The starting design is a 66-residue minibinder of three helices, set against a largely helical face of an Abi family protein from Catenibacterium mitsuokai.

Target sequence: MNKPFITYTAQVEKLTNEKHLIVTDTNFAITSLKNISYFGLIGGYKHPFIDVQTHKYMNNTSFEDIVTLYEFDEELRGLFFKYLCHIEIKLRSSISYYFCQKHGERQEEYLNPANYSKLLFCKWVVSSNLLQAML

Starting binder: SSLQDLRDPMRRFAERAERSGSRAALDLAREVERAEREVDRARARGATEDELIAILSERLQGIHMN

Co-folded model of the target and the binder:
């Protein structure tokens, strides 16, 4: 069953009135929801702050606390992805050198990006442990 | 270095969370600071940059699961 459309203002009112989230800067909250989305921001990062028995936010939890966690995870994901891409390049180069040394073949044939698509997927799996828990 | 790039967002997060009135935010900040200290100790023992990044990944992954 699809949920009805609600405005960003109504989303903030739901968080404050039904879930007891502290929102002191309504314009910041609306802007954050517009830029990230309710599902991406709230759905992705609320869980450390939720009381498991009431399903409402723990005392003194603010909208800013959720945004701070989101921004931290976004920065970490970007940095871990960048790091893993550097590892992929090193592995590709080392594998190509070994094959060319052993077989006397041109290095370009073994540097085909398609051969490294599985390696890129493995990089996403390593980094996704943090992100899957957050999503 | 890649490890140094991670220290800035960790420090910013801990600083922001320490100003929060939320117990959950403070607990997360303490976990992040603890992870950073574990990395420092491992580096002093000669851990490679790959090993240090793995330590951070595991520690930070566990913060929201506990």
């Amino acid at each position: 069953m699809n949920k009805p459309f609600i405005t960003y203002t109504a989303q903030v009112e739901k968080l404050t009135n039904e879930k007891h989230l502290i929102v002191t800067d309504t314009n910041f909250a609306i802007t954050s929801l517009k830029n990230i989305s309710y599902f991406g921001l709230i759905g992705g990062y609320k869980h450390p702050f939720i009381d498991v028995q009431t399903h409402k936010y723990m005392n003194n939890t603010s909208f800013e606390d959720i945004v701070t966690l989101y921004e931290f995870d976004e920065e970490l994901r970007g940095l871990f992805f960048k790091y893993l891409c550097h590892i992929e390049i090193k592995l590709r180069s080392s594998i190509s050198y070994y094959f060319c040394q052993k077989h006397g073949e041109r290095q370009e044939e073994y540097l085909n990006p398609a051969n490294y698509s599985k390696l890129l997927f493995c990089k996403w799996v390593v980094s996704s442990n943090l992100l899957q828990a957050m999503l | 270095s890649s490890l140094q790039d991670l220290r800035d967002p960790m420090r910013r997060f801990a600083e922001r969370a320490e100003r929060s009135g939320s117990r959950a935010a403070l607990d997360l900040a303490r976990e992040v600071e603890r992870a950073e200290r574990e990395v420092d100790r491992a580096r002093a023992r000669g851990a490679t940059e790959d090993e240090l990044i793995a330590i951070l990944s595991e520690r930070l992954q566990g913060i929201h699961m506990n």

Binder helix 1 runs along the target, laying L6, P9, M10 and F13 on a mostly hydrophobic strip from T68 to F80, while its R12 and R16 form salt bridges with target E75 and E71. Helix 2 covers target P48, F49, L69 and F72, and helix 3 meets L76, F80 and Y83.

All structures here are computed, and the effect of each replacement is inferred from the modelled interface rather than measured. Each step changes one binder residue in the parent, the best design up to that point.

## Step 1: F13->I

F13->I is predicted to make the binder far less potent. In the parent, this helix 1 ring lies across target T68, L69 and F72. The variant cannot be placed reliably, so there are no new contacts to inspect, but a shorter, beta-branched side chain probably cannot fill the same space.

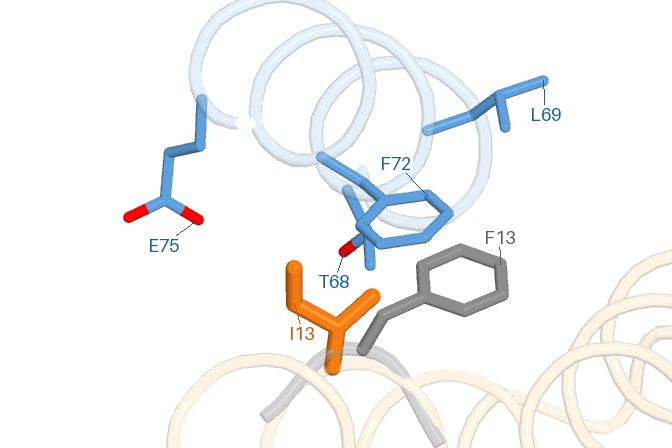
F13->I laid onto the parent's pose near target T68, L69 and F72, with the old side chain gray, the new one orange and target residues blue. Throughout, dashed lines are the polar contacts of just the one model drawn; a bond that most other predictions lack is treated as absent in the text.

## Step 2: S2->Y

For S2->Y, the computed result is a gain in binding. At the start of helix 1, serine touches only target Y83, whereas tyrosine also reaches K82 and H86. The broader ring plausibly outweighs the contacts that binder L6 and I53 lose with target F80. This variant becomes the parent.

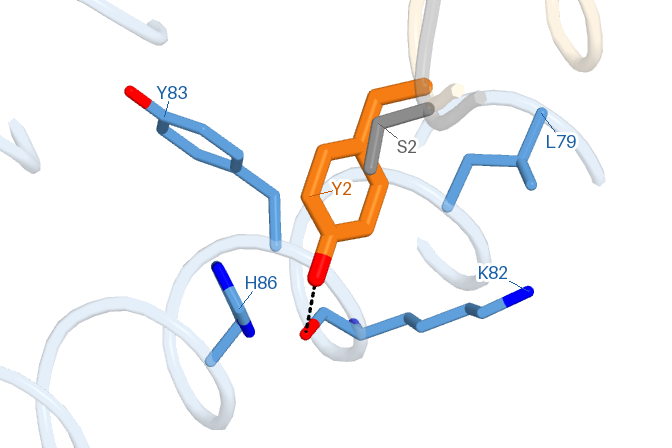
S2->Y with target K82, Y83 and H86.

## Step 3: S22->K

Predicted affinity drops sharply after S22->K. The serine, in the loop between helices 1 and 2, only grazes target F49, N59, N60, T61 and D65. Lysine might seem a natural partner for D65, yet no dependable complex emerges, perhaps because there is no room for it.

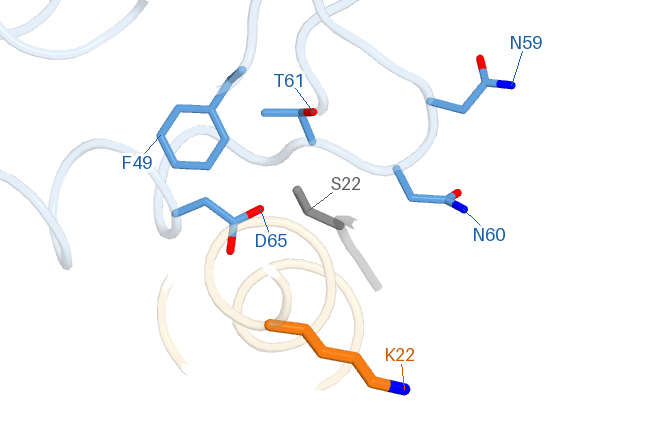
S22->K laid onto the parent's pose near target F49, N60, T61 and D65.

## Step 4: F13->L

The model suggests that F13->L leaves affinity much lower than before. The binder settles differently, with leucine against target F72, E75 and L76 and away from T68 and L69. As with isoleucine, being hydrophobic is apparently not enough, and the ring may be what holds the binder in register.

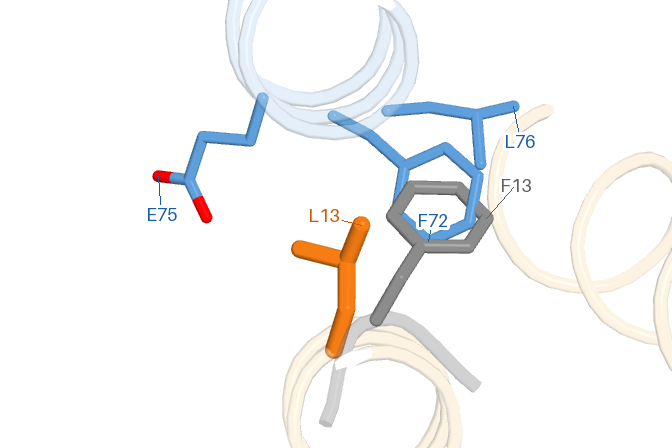
F13->L with target F72, E75 and L76, the old binder laid onto the new pose.

## Step 5: A25->M

A25->M is expected to enhance affinity. Alanine on helix 2 hardly reaches target F49 and D65, while methionine rests against both and against T68, so its flexible chain seems to fill a gap. Elsewhere, target Y83 trades its hydrogen bond with binder D50 for bonds with D5 and the S1 backbone, and binder L60 leaves target L76. The replacement is carried forward.

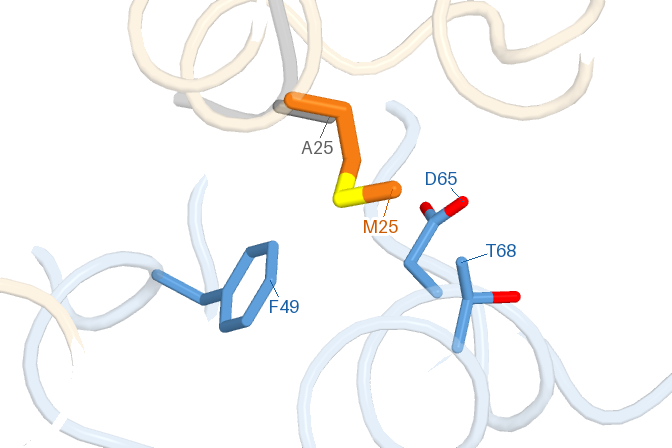
A25->M with target F49, D65 and T68.

## Step 6: S22->Y

Built from the new parent, S22->Y is predicted to be much the weaker binder. The serine's light touch on target F49, N60, T61 and D65 again gives way to an uncertain placement. Lysine and tyrosine differ in chemistry but are both large, which points to crowding as the shared problem.

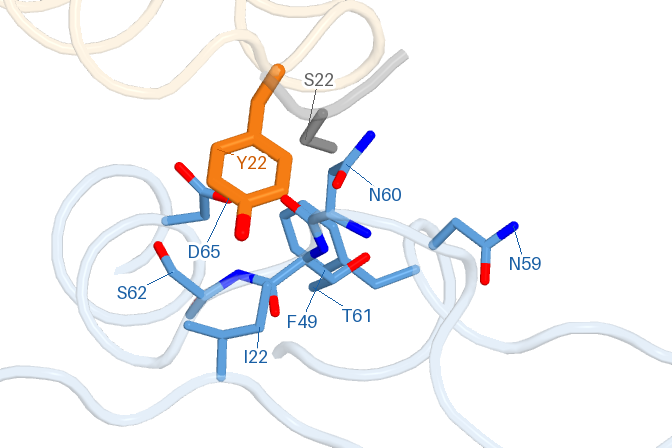
S22->Y laid onto the parent's pose near target F49, N60, T61 and D65.

## Step 7: L6->I

L6->I renders the binder more potent in the model. The parent's leucine on helix 1 touches only target L79, while isoleucine spans L79 and F80. Binder Y2 meanwhile leaves those residues for target K82 and H86, hydrogen bonding to the latter, and the S1 bond to target Y83 goes. The gain may reflect a better seating of this whole helix end. I6 is kept.

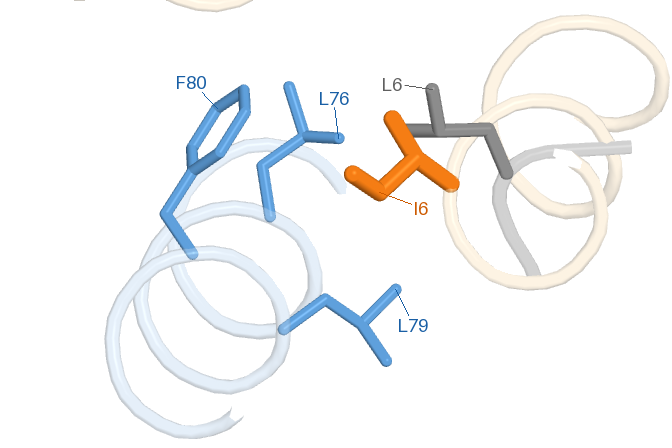
L6->I with target L76, L79 and F80.

## Step 8: I53->R

With I53->R, predicted binding shows a loss relative to the parent. Isoleucine on helix 3 sits against target F80 and Y83, but arginine leaves them for L135, and binder Y2 loses target K82 and H86. This aromatic patch seems better served by a compact hydrophobic group than by a long, charged one.

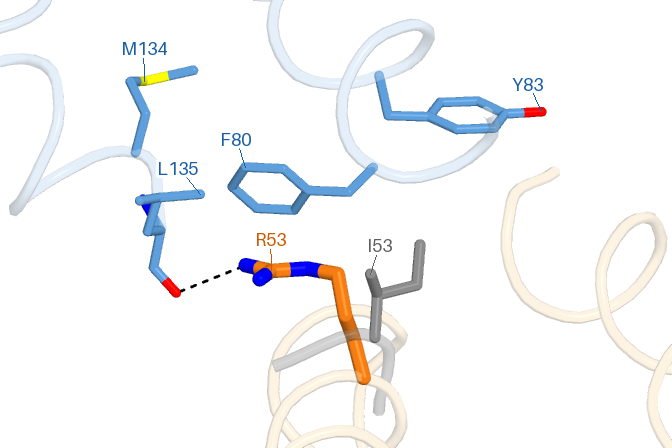
I53->R with target F80, Y83 and L135.

## Step 9: I6->F

Computed affinity is about maintained after I6->F. The ring keeps target L79 and F80 and adds L76, though binder P9 comes off target L79. The site appears to accept either shape, with no clear reward for extra bulk, so I6 stays.

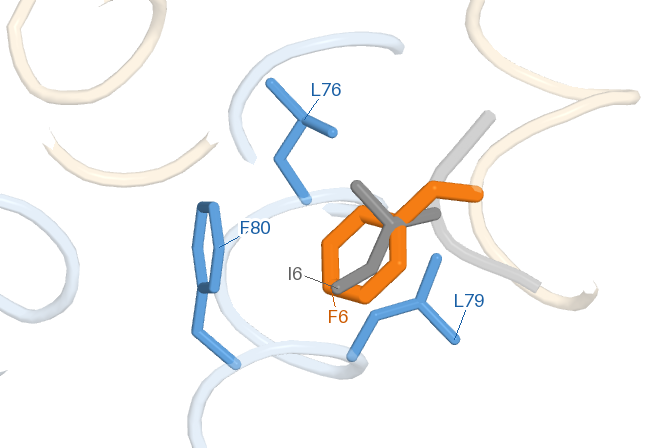
I6->F with target L76, L79 and F80.

## Step 10: M25->F

The model leaves affinity roughly where it was with M25->F. Phenylalanine covers the same target residues as methionine, F49, D65 and T68, while binder Y2 shifts back toward target L79 and F80. Filling this space probably matters more than aromaticity, and M25 remains.

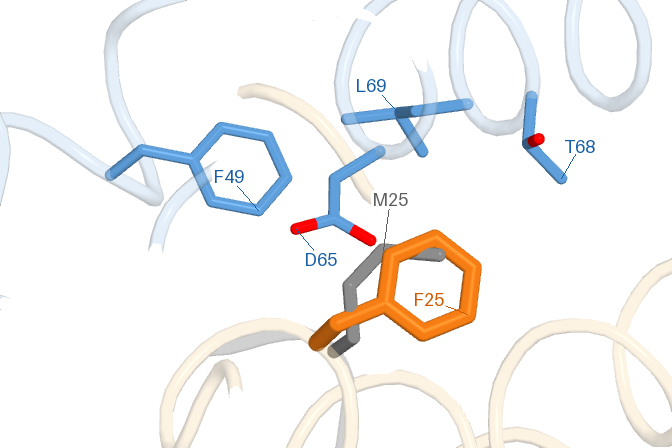
M25->F with target F49, D65 and T68.

## Step 11: S57->V

S57->V is predicted to be about neutral for affinity. Valine on helix 3 retains the serine's contact with target F80 and adds L130, but binder I53 loses F80. The changes may simply cancel, and the parent stands.

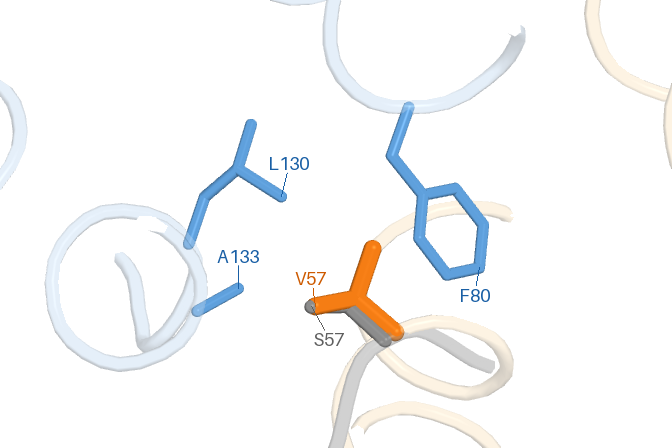
S57->V with target F80 and L130.

## Step 12: P9->A

The P9->A variant is modelled as neither clearly stronger nor weaker. Proline lies against target F72, E75 and L79, and alanine keeps only E75. Alanine's greater comfort within a helix might compensate, but the contacts alone do not explain the tie. P9 is retained.

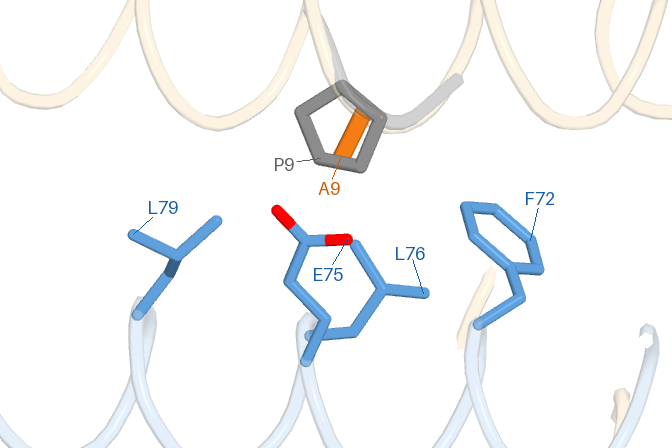
P9->A with target F72, E75 and L79.

## Step 13: S20->T

S20->T leaves predicted potency essentially unchanged. The loop serine hydrogen bonds to target D65, whereas threonine merely rests against it. Binder Y2 also loses its hydrogen bond to target H86, as in the previous step, so neither bond looks essential. The parent keeps S20.

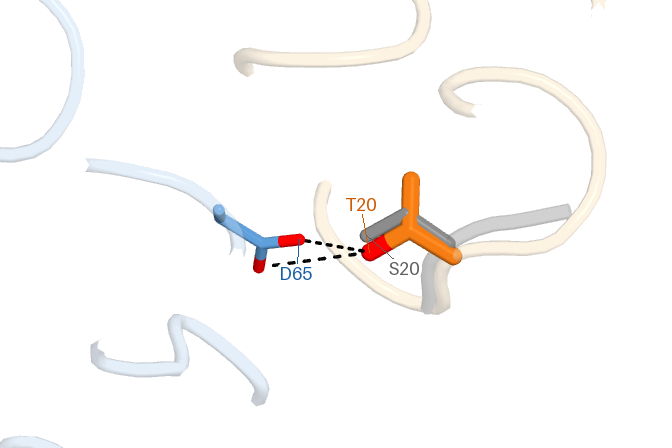
S20->T with target D65.

## Step 14: D50->N

For D50->N, computed binding is on a par with the parent. Both side chains, early in helix 3, hydrogen bond to target Y83. A tyrosine hydroxyl can pair with an amide or a carboxylate, so the charge seems dispensable. The replacement is not adopted.

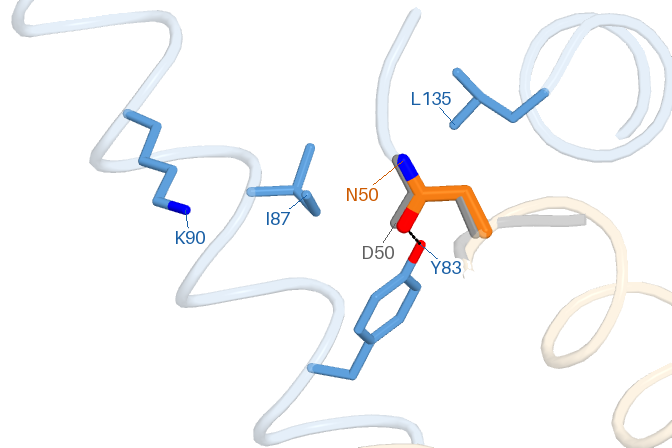
D50->N with target Y83, I87 and K90.

## Step 15: H64->Y

Predicted affinity decreases following H64->Y. Histidine in the binder's tail lies against target Y45 and L69. Tyrosine keeps L69 but exchanges Y45 for D73 and W124, while binder A24 comes off target P48, and binder P9 off target L79. The larger ring may find its new partners at the expense of the fit elsewhere.

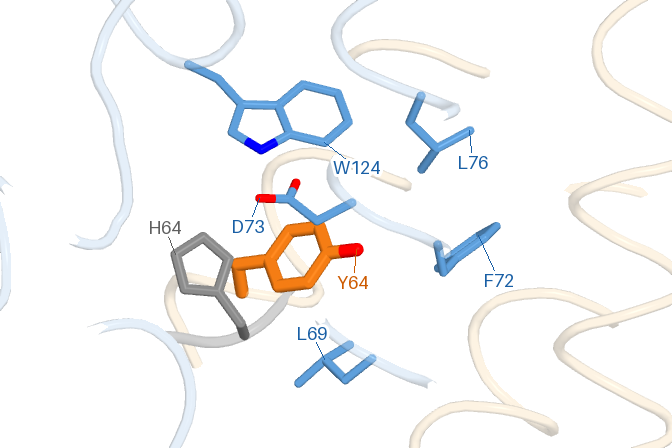
H64->Y with target L69, D73 and W124, the old binder laid onto the new pose.

## Step 16: L60->F

The model puts affinity for L60->F about level with the parent. Leucine on helix 3 touches target L76, and the ring extends to F72 as well. In the tail, binder I63 gains target Y45 and L69 while H64 loses L69. The packing seems redistributed more than improved, and L60 stays.

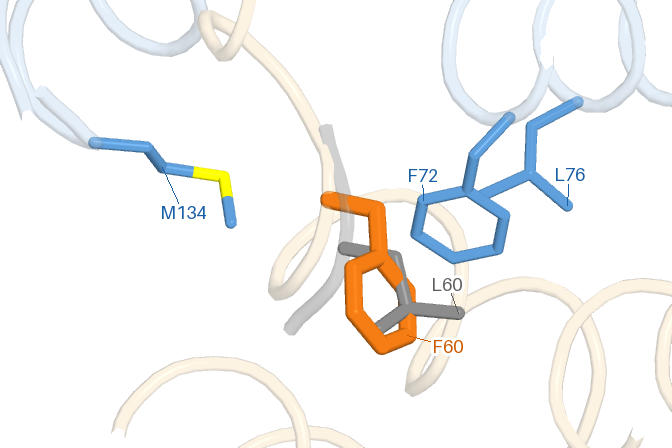
L60->F with target F72 and L76.

## Step 17: F13->L

F13->L, now on a parent carrying Y2, I6 and M25, is predicted to reduce affinity, though less severely than before. Leucine holds target F72 but lets go of T68 and L69, and binder M10 loses F72. Binder R16 gains a hydrogen bond to target S62 and a salt bridge with D65, which apparently cannot make up for the missing ring.

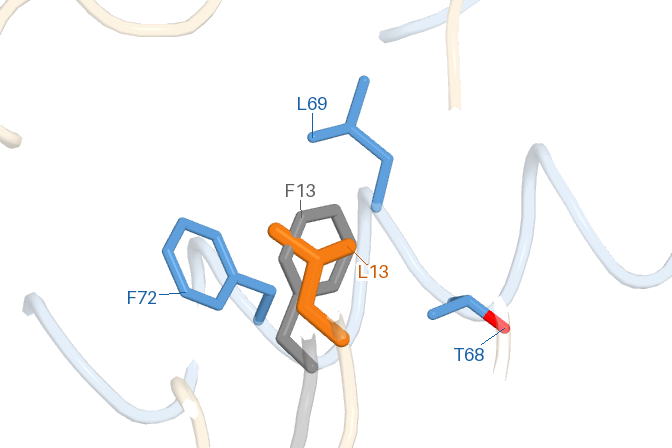
F13->L with target T68, L69 and F72.

## The resulting design

The best design is the one from step 7, combining S2->Y/L6->I/A25->M. It is predicted to bind far better than the starting design, with a confidently modelled interface.

Final binder: SYLQDIRDPMRRFAERAERSGSRAMLDLAREVERAEREVDRARARGATEDELIAILSERLQGIHMN

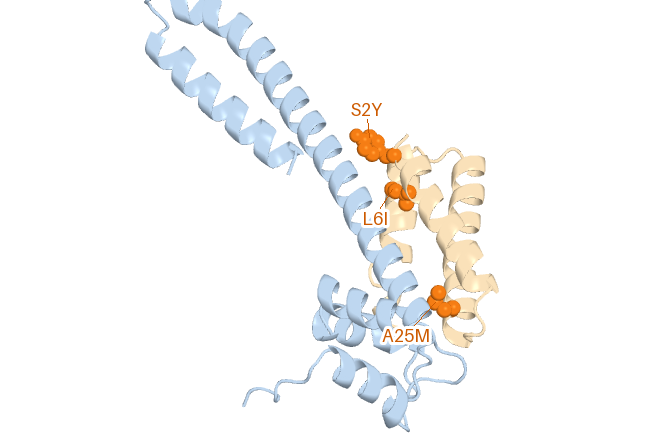
The final complex, with the target pale blue, the binder pale orange and the side chains that differ from the start as orange spheres.

The predictions favor a binder that covers the target's hydrophobic strip with well-fitted side chains. At the center, they prefer phenylalanine at binder position 13, across target T68, L69 and F72. At one end, they favor tyrosine at position 2 against target K82, Y83 and H86, isoleucine or phenylalanine at 6 over L79 and F80, and isoleucine at 53 against F80 and Y83. At the other, position 25 does best with a large hydrophobic residue, methionine or phenylalanine, against target F49, D65 and T68.

Binder positions 9, 20, 50, 57 and 60 tolerate the replacements tried, without predicted benefit. Salt bridges from binder D5 to target K82 and from binder R12 to target E75 border the final interface, but their worth is untested. The predictions argue against leucine or isoleucine at binder position 13, large side chains at 22, arginine at 53 and tyrosine in place of H64.